What a small helical binder needs against a bacterial DinB family protein

Histidine is the signature residue of this site on a bacterial DinB family protein, appearing both on its helices and in a loop. The candidate binder is a 72-residue minibinder. All structures here are computed, and every effect on binding is a prediction drawn from them rather than a measurement.

Target sequence: MKALEKYPQIEGQLDQTINALQGVTQGEFDWKPVQHEKVRSIGDMARHIAQAEDTFINRFVMGKDVQPYTPQSHPTPESVIEAFKAQREKTIALMRQWDENDLQKTYTGPRGMQMSLDRILQILIGHEIGHRSQILLMRRLQNPDR

Starting binder: DDDDDDDEELEELLKAYPPPDYRLSFVVNSLLRQFLFLKKNGFSFNGKSVKKILSIAEKAFSIVLKKFIFDF

Predicted complex (target, then binder):
Amino acid sequence: MKALEKYPQIEGQLDQTINALQGVTQGEFDWKPVQHEKVRSIGDMARHIAQAEDTFINRFVMGKDVQPYTPQSHPTPESVIEAFKAQREKTIALMRQWDENDLQKTYTGPRGMQMSLDRILQILIGHEIGHRSQILLMRRLQNPDR
Amino acid sequence: DDDDDDDEELEELLKAYPPPDYRLSFVVNSLLRQFLFLKKNGFSFNGKSVKKILSIAEKAFSIVLKKFIFDF
């Protein structure tokens, strides 16, 4: 069984994540509910989703350098949507080739944690779902009549 | 940073809620973490904000979020 057959959610959830950013204005994208360095805007959360997929797949699994996603590199909803599509296309192509043996291979993840590819894919699915839900909450907080 | 902490918690949820139900666990946990984090850092939720949180959960996901909030 190929990785994409085991985890079709990777392919299926992309449109839901893009749709969470549909109609978000630049002001909404950049808004923070409180003045605190660790509080994320919608833009910060969206960039973080893209950054996490790129880091886990390209840095931890594939051993490539990965650059930070920042307000300067991806300032708009459209720029982050483009990044989602481009990165997801690459991830899906790899998941069509990865088999059960590949899923059992381990990699060094954050803080030196040893992680199987299988675990990395499960984390990425849940991470995107969780932060997409947080984006939707942030939209509701700014648009109470919606 | 905060990203690494999120990843560890998500793995713990995966162990507790294996597929196909793990998606509901991630939504509930992520919304609760955001709610508590904003509250801790000075955001004042009112009744409208709580209703918005419930509305998001109800539209997208199961009764589990309702039960979690109302059982506390």

Changes are always in the binder. Each mutant is built on, and compared with, the current lead, which at first is the starting binder.

1. Following p.Asp3Ser, p.Asp7Tyr, p.Glu8Asp and p.Phe26Leu, how does the binder compare with the starting design? It is predicted to bind comparably. The changes reduce the negative charge near the N-terminus and shrink a side chain on helix 2. Neither design settles into a reliable position on the target, so no contacts can be compared, and the starting binder stays the lead.

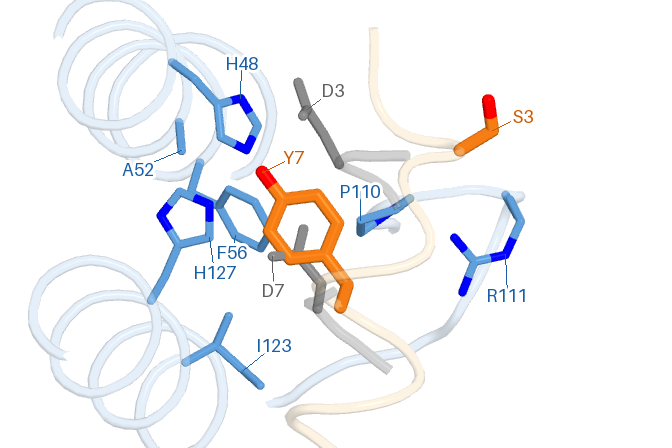
Changes p.Asp7Tyr and p.Asp3Ser with target His48, Phe56 and His127; in all close-ups, old side chains are gray, new ones orange and target residues blue. Dashes in these pictures mark polar contacts in a single prediction; the text counts only contacts that most of the models share.

2. Would a mutant with p.Leu14Ala, p.Pro18Ser, p.Phe26Val and p.Asn41His bind more weakly or more strongly? More strongly, the prediction says, and a defined binding position emerges. On helix 1, Ala14 rests on target Ile123 and makes a backbone hydrogen bond to Arg119. On helix 2, Val26 meets target Gly126 and Ile129, while His41 hydrogen-bonds to target His36. Loop residue Ser18 has no lasting contact. Smaller side chains may let the helices approach, though no change is tested alone. All four are carried forward.

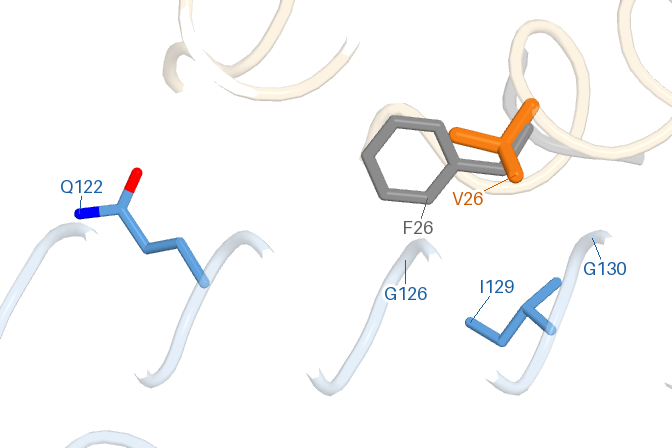
Change p.Phe26Val with target Gly126 and Ile129.

3. Does p.Ser30Ala help or hurt? Neither, by prediction. Like serine, alanine at this helix 2 position lies against target Gly130 and Gln134 and keeps the backbone hydrogen bond to Gln134. The hydroxyl therefore seems dispensable. The current lead keeps Ser30.

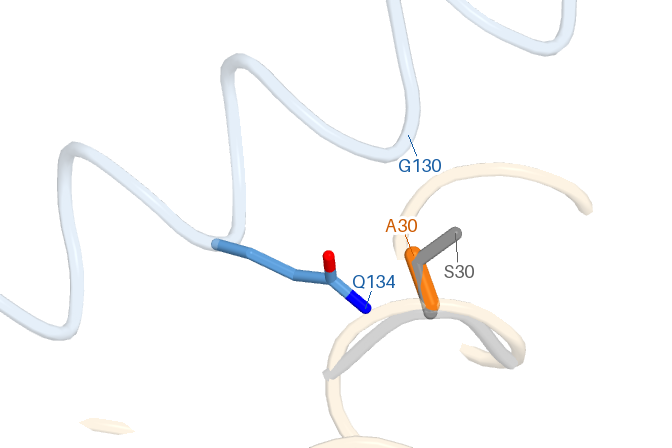
Change p.Ser30Ala with target Gly130 and Gln134.

4. What verdict would you give p.Tyr17Asp with p.Gln34Thr? Unfavourable; predicted binding goes down. In the current lead, loop residue Tyr17 leans on target Gln122, while Gln34 on helix 2 touches target Gln134 and Leu137 and hydrogen-bonds to the Gln134 backbone. Both replacements are shorter, and the mutant has no dependable placement on the target. Either could be responsible, and neither is kept.

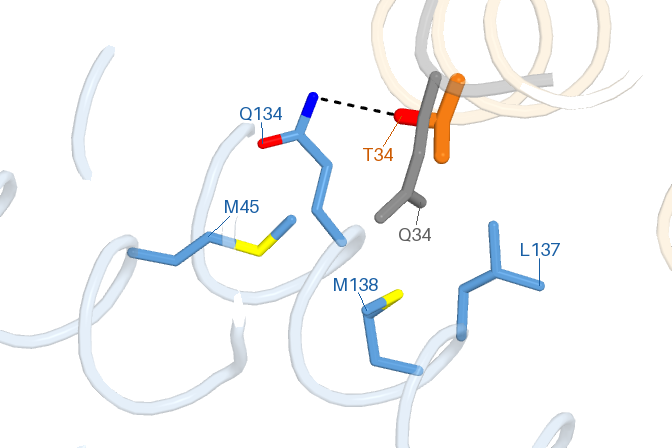
Change p.Gln34Thr with target Gln134 and Leu137.

5. How does the binder compare when p.Gln34Thr is paired with p.Ile56Ser? It is expected to bind worse than the current lead, again without a settled position. Ile56, on helix 3, has no steady target contact to lose, though it could support the fold. Suspicion falls on the shared threonine, which is short and branches close to the backbone, an awkward shape for a helix. It is never tested alone, however. The lead stands.

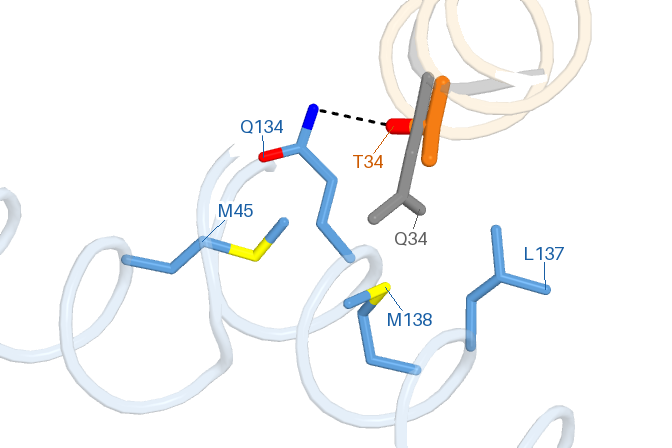
Change p.Gln34Thr with target Met45, Gln134, Leu137 and Met138.

6. Would the p.Arg23Tyr mutant bind more weakly or more strongly? Much more strongly, according to the model. Arg23 on helix 2 touches only target Ile129, whereas tyrosine also covers Gln9 and Ile125. A broad ring plausibly suits these isoleucines better than a flexible, charged chain. The binder also shifts, so that its Asp6 replaces its Glu9 in bonding to target His131, and its Glu8 forms a salt bridge with target Arg111. This mutant becomes the current lead.

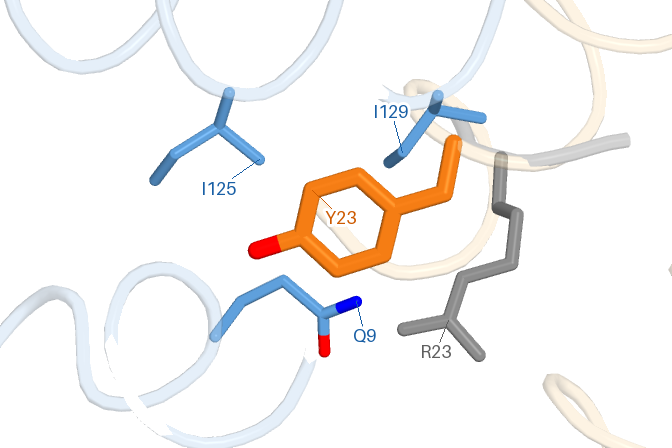
Change p.Arg23Tyr with target Gln9, Ile125 and Ile129.

7. Does the combination of p.Leu10Ala, p.Glu11Arg and p.Leu31Ile help or hurt? It hurts predicted binding badly. On helix 1, Ala10 keeps target Ile123 but loses Gly126 and His127. Arg11 touches target Met113 and Ile123 but gives up glutamate's salt bridge to Arg119, bringing positive charge to an already positive patch. On helix 2, Ile31 keeps target Ser133 but loses Leu137. Each loss could contribute, and all three changes are dropped.

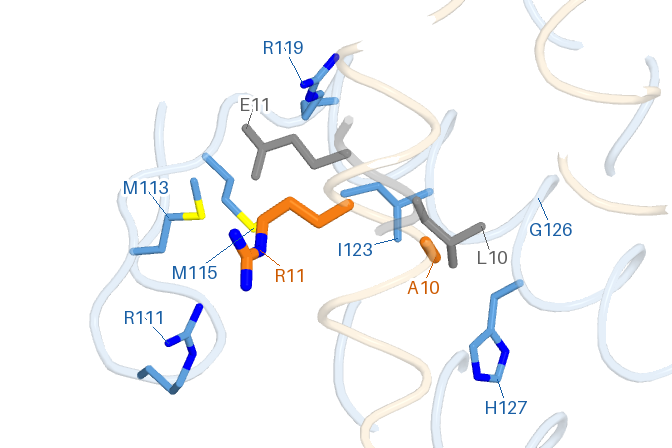
Changes p.Glu11Arg and p.Leu10Ala with target Arg119, Ile123 and His127.

8. What is your verdict on p.Ala16Met with p.Phe37Gln? Neutral; computed binding is about flat. Position 16, on helix 1, makes no persistent target contact with either side chain. On helix 2, Phe37 lies against target Lys38 and Val39, while glutamine instead hydrogen-bonds to the Lys38 backbone. This may be an even trade of packing for a polar bond. The current lead is unchanged.

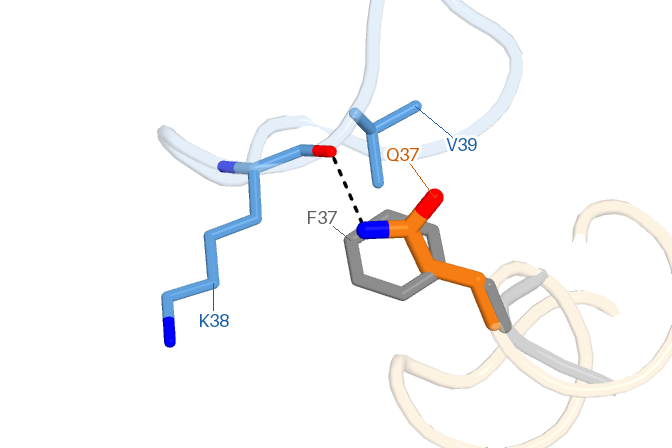
Change p.Phe37Gln with target Lys38 and Val39.

9. Following p.Leu10Phe, p.Ile56Val and p.Lys67Glu, how does the binder compare with the current lead? It is predicted to bind better. Phe10 leaves target Ile123, keeps Gly126 and His127, and extends to Gly130 and His131. Glycines leave room on a helix surface that a flat ring can fill. On helix 3, Val56 preserves contact with target Leu136, Leu137 and Arg140, and position 67 still only grazes the target. Binder Asp7 gains hydrogen bonds to target His48 and His131, and binder Glu11 pairs with target Arg111. Phe10 is a plausible but unproven driver, and all three changes are adopted.

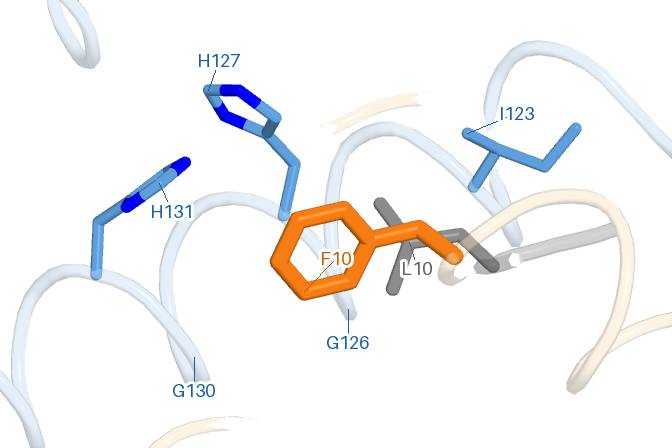
Change p.Leu10Phe with target Gly126, His127, Gly130 and His131.

10. Would p.Tyr22Phe, p.Leu31Ile and p.His41Tyr together make binding weaker or stronger? Weaker, most likely. All three lie on helix 2. Phe22 trades target Gln122 for Ile123, and Tyr41 touches target His36 and Val39 but lacks histidine's hydrogen bond. Ile31 again loses target Leu137, suggesting that leucine's shape reaches it better. The blame cannot be divided, and the current lead stays.

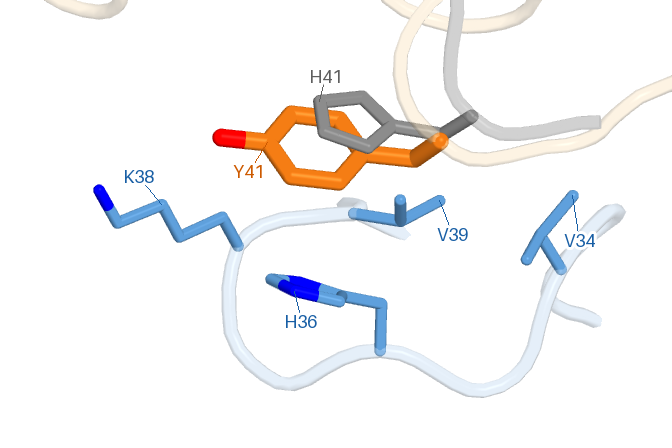
Change p.His41Tyr with target His36 and Val39.

11. Does the set p.Asp7Ser, p.Glu8Gln, p.Tyr23Ile and p.Lys48Tyr help or hurt? It hurts severely in the model, and the binder shifts. On helix 1, Asp7 hydrogen-bonds to target His48, His127 and His131, but serine merely touches Arg111, which Gln8 no longer contacts. Ile23 retains target Ile129 while losing Ile125 and Gly126. On helix 3, Tyr48 gains a hydrogen bond to the backbone of target Leu141, apparently too little compensation. None is kept.

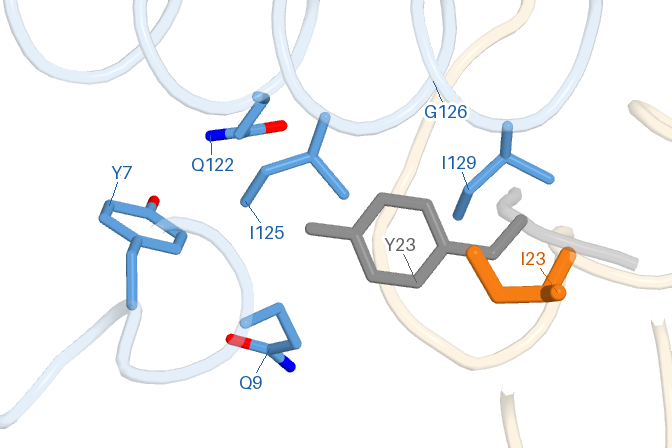
Change p.Tyr23Ile with target Ile125, Gly126 and Ile129.

12. What verdict would you give p.His41Gln, p.Lys48Leu and p.Val56Trp? Unfavourable; expected binding falls. Gln41 preserves the hydrogen bond to target His36, and Leu48 only brushes target Leu141. Trp56 keeps target Leu137 and Arg140 but loses Leu136, perhaps because it is too bulky to sit where valine does. Far away, binder Asp7 yields its bonds with target His48 and His131 to binder Asp6. The current lead is retained.

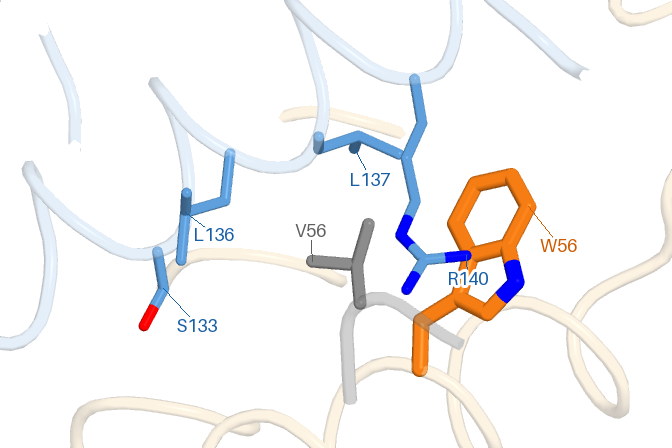
Change p.Val56Trp with target Leu136, Leu137 and Arg140.

13. With p.Asp7Asn and p.Phe43Ile, how does the binder compare? Its predicted binding is worse. Asparagine is aspartate's size but uncharged, and it leaves the target's histidines for Phe56 and Pro110. Binder Asp6 bonds to target His48 and His131 instead, suggesting that they attract a carboxylate. In the loop after helix 2, Ile43 keeps target Pro33 and Val34 but falls short of Leu141. Both changes are discarded.

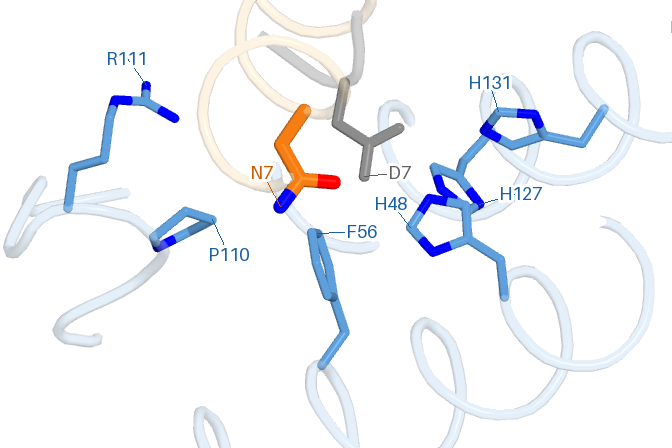
Change p.Asp7Asn with target His48, Phe56, Pro110, His127 and His131.

14. Would a mutant carrying p.Glu11Val, p.Tyr17Pro, p.Ser30Ala and p.His41Arg bind more weakly or more strongly? Far more weakly, the prediction says. Val11 touches target Met113 but cannot keep glutamate's salt bridge to Arg111. Pro17 gives up a marginal contact with target Gln122, and Ala30 behaves like serine. Arg41 spreads over target Val34, His36 and Val39 without the hydrogen bond. Binder Asp7 also loses its bonds to target His48 and His131, so weakened anchoring of helix 1 is one possible cause. The lead does not change.

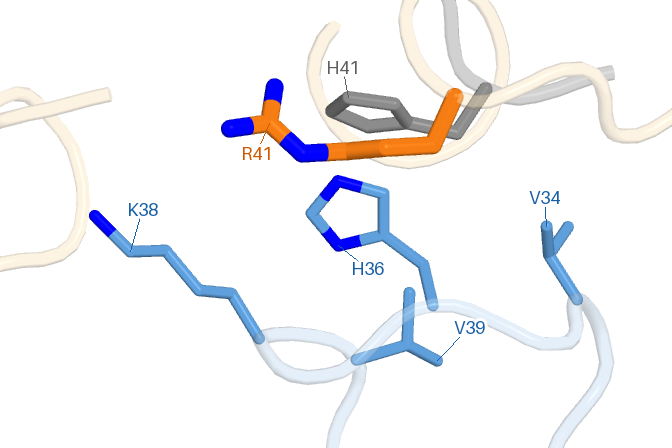
Change p.His41Arg with target Val34, His36 and Val39.

15. Does p.Ser30Ala with p.Lys52Ile help or hurt? It helps, by prediction. Ala30 again keeps serine's contacts. On helix 3, Lys52 touches target Arg140 and Pro144 and hydrogen-bonds to their backbones, while isoleucine simply rests on Arg140. Fewer bonds do not explain a gain, but removing a positive charge beside arginine might. Since p.Ser30Ala alone is neutral in an earlier lead, Ile52 is the likelier contributor. Both go forward.

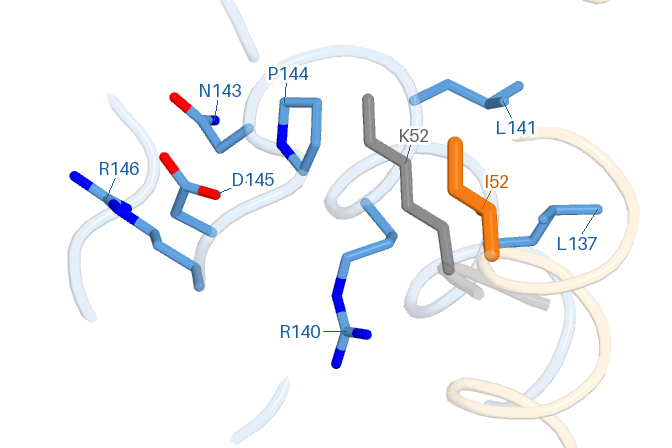
Change p.Lys52Ile with target Arg140 and Pro144.

16. What is your verdict on p.Glu8Asp, p.Ala14Glu and p.Tyr23Phe? Strongly unfavourable; computed binding drops steeply. The local contacts do little to explain it. Asp8 forms a salt bridge with target Arg111, Glu14 keeps target Ile123 and the backbone bond to Arg119, and Phe23 covers target Ile125, Gly126 and Ile129 as tyrosine does. Elsewhere, binder Asp7 loses target His127 and binder Asp6 loses its bond to target Gln134, hinting that helix 1 is disturbed. The current lead holds.

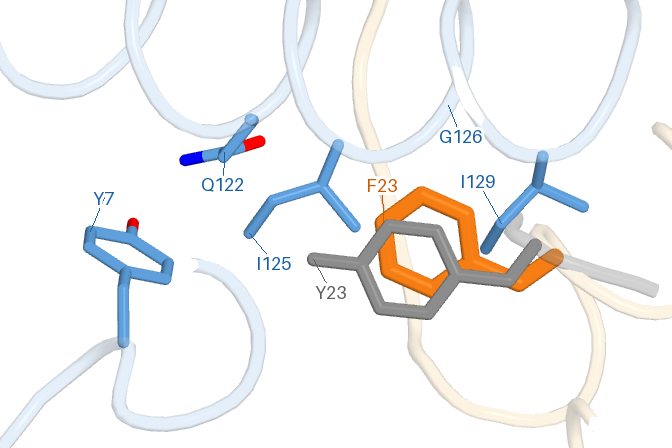
Change p.Tyr23Phe with target Ile125, Gly126 and Ile129.

17. Following p.Phe43Trp and p.Lys59Ile, how does the binder compare? It is expected to bind much worse. Phe43 nestles among target Trp31, Pro33, Val34 and Leu141, whereas the larger tryptophan loses Trp31 and Pro33. On helix 3, Lys59 lies on target Leu136, which isoleucine scarcely reaches. Binder Asp7 also loses its bonds to target His48 and His127. Poorer fit at either changed position could be the cause, and neither change is kept.

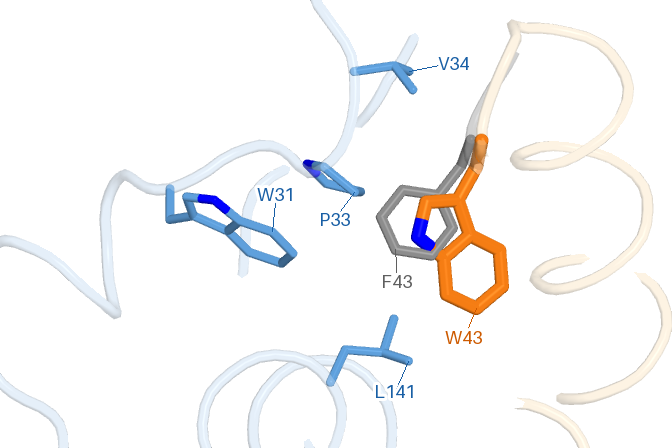
Change p.Phe43Trp with target Trp31, Pro33, Val34 and Leu141.

18. Would p.Gln34Leu with p.Ser55Glu make binding weaker or stronger? Stronger, most likely. Leu34 keeps target Gln134 and Leu137 and adds Met45 and Met138, a greasy patch that seems to suit a nonpolar side chain with more reach than threonine. On helix 3, Glu55 turns serine's hydrogen bond with target Arg140 into a salt bridge. Either may help, and the gain comes despite binder His41 losing its hydrogen bond to target His36. Both changes are adopted.

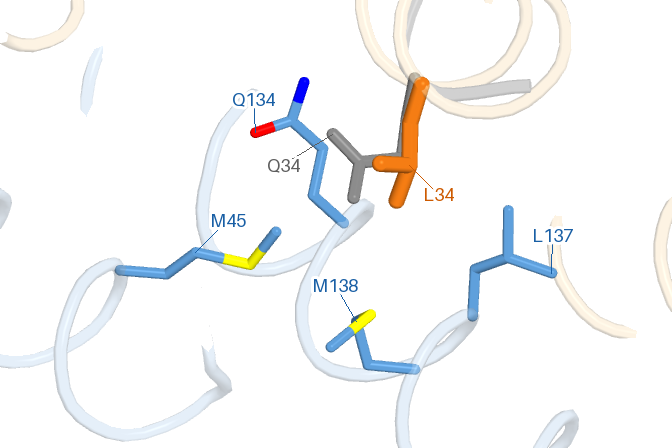
Change p.Gln34Leu with target Met45, Gln134, Leu137 and Met138.

Mutant 18 is the best design overall, with a confidently modelled interface and far better predicted binding than the starting binder.

Final binder: DDDDDDDEEFEELAKAYSPPDYYLSVVVNALLRLFLFLKKHGFSFNGKSVKIILEVAEKAFSIVLKEFIFDF

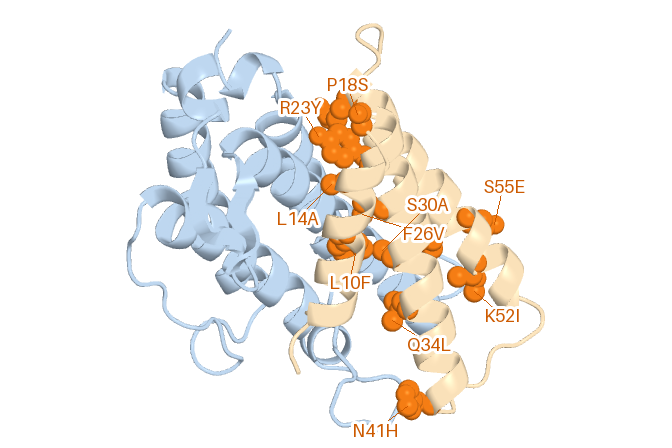
The final complex, with the target pale blue, the binder pale orange and side chains that differ from the start as orange spheres.

What does this target want? Along helix 1, the predictions favor acidic side chains facing histidines and arginines: binder Asp7 at target His48, His127 and His131, and binder Glu11 at target Arg111. They favor binder Phe10 beside target Gly130, with small residues at binder positions 14, 26 and 30. On helix 2, the clearest evidence supports binder Tyr23 across target Ile125 and Ile129, while leucines at binder positions 31 and 34 cover target Leu137 and its neighbours. Binder Phe43 fits the loop around target Trp31, and binder Ile52, Glu55 and Val56 offer target Arg140 nonpolar packing and an opposite charge.

The predictions discourage removing the acid at binder position 7 or 11, placing isoleucine at 31 or threonine at 34, and using tryptophan at 43 or 56. Most of these preferences come from combined changes, so they are guides rather than isolated effects.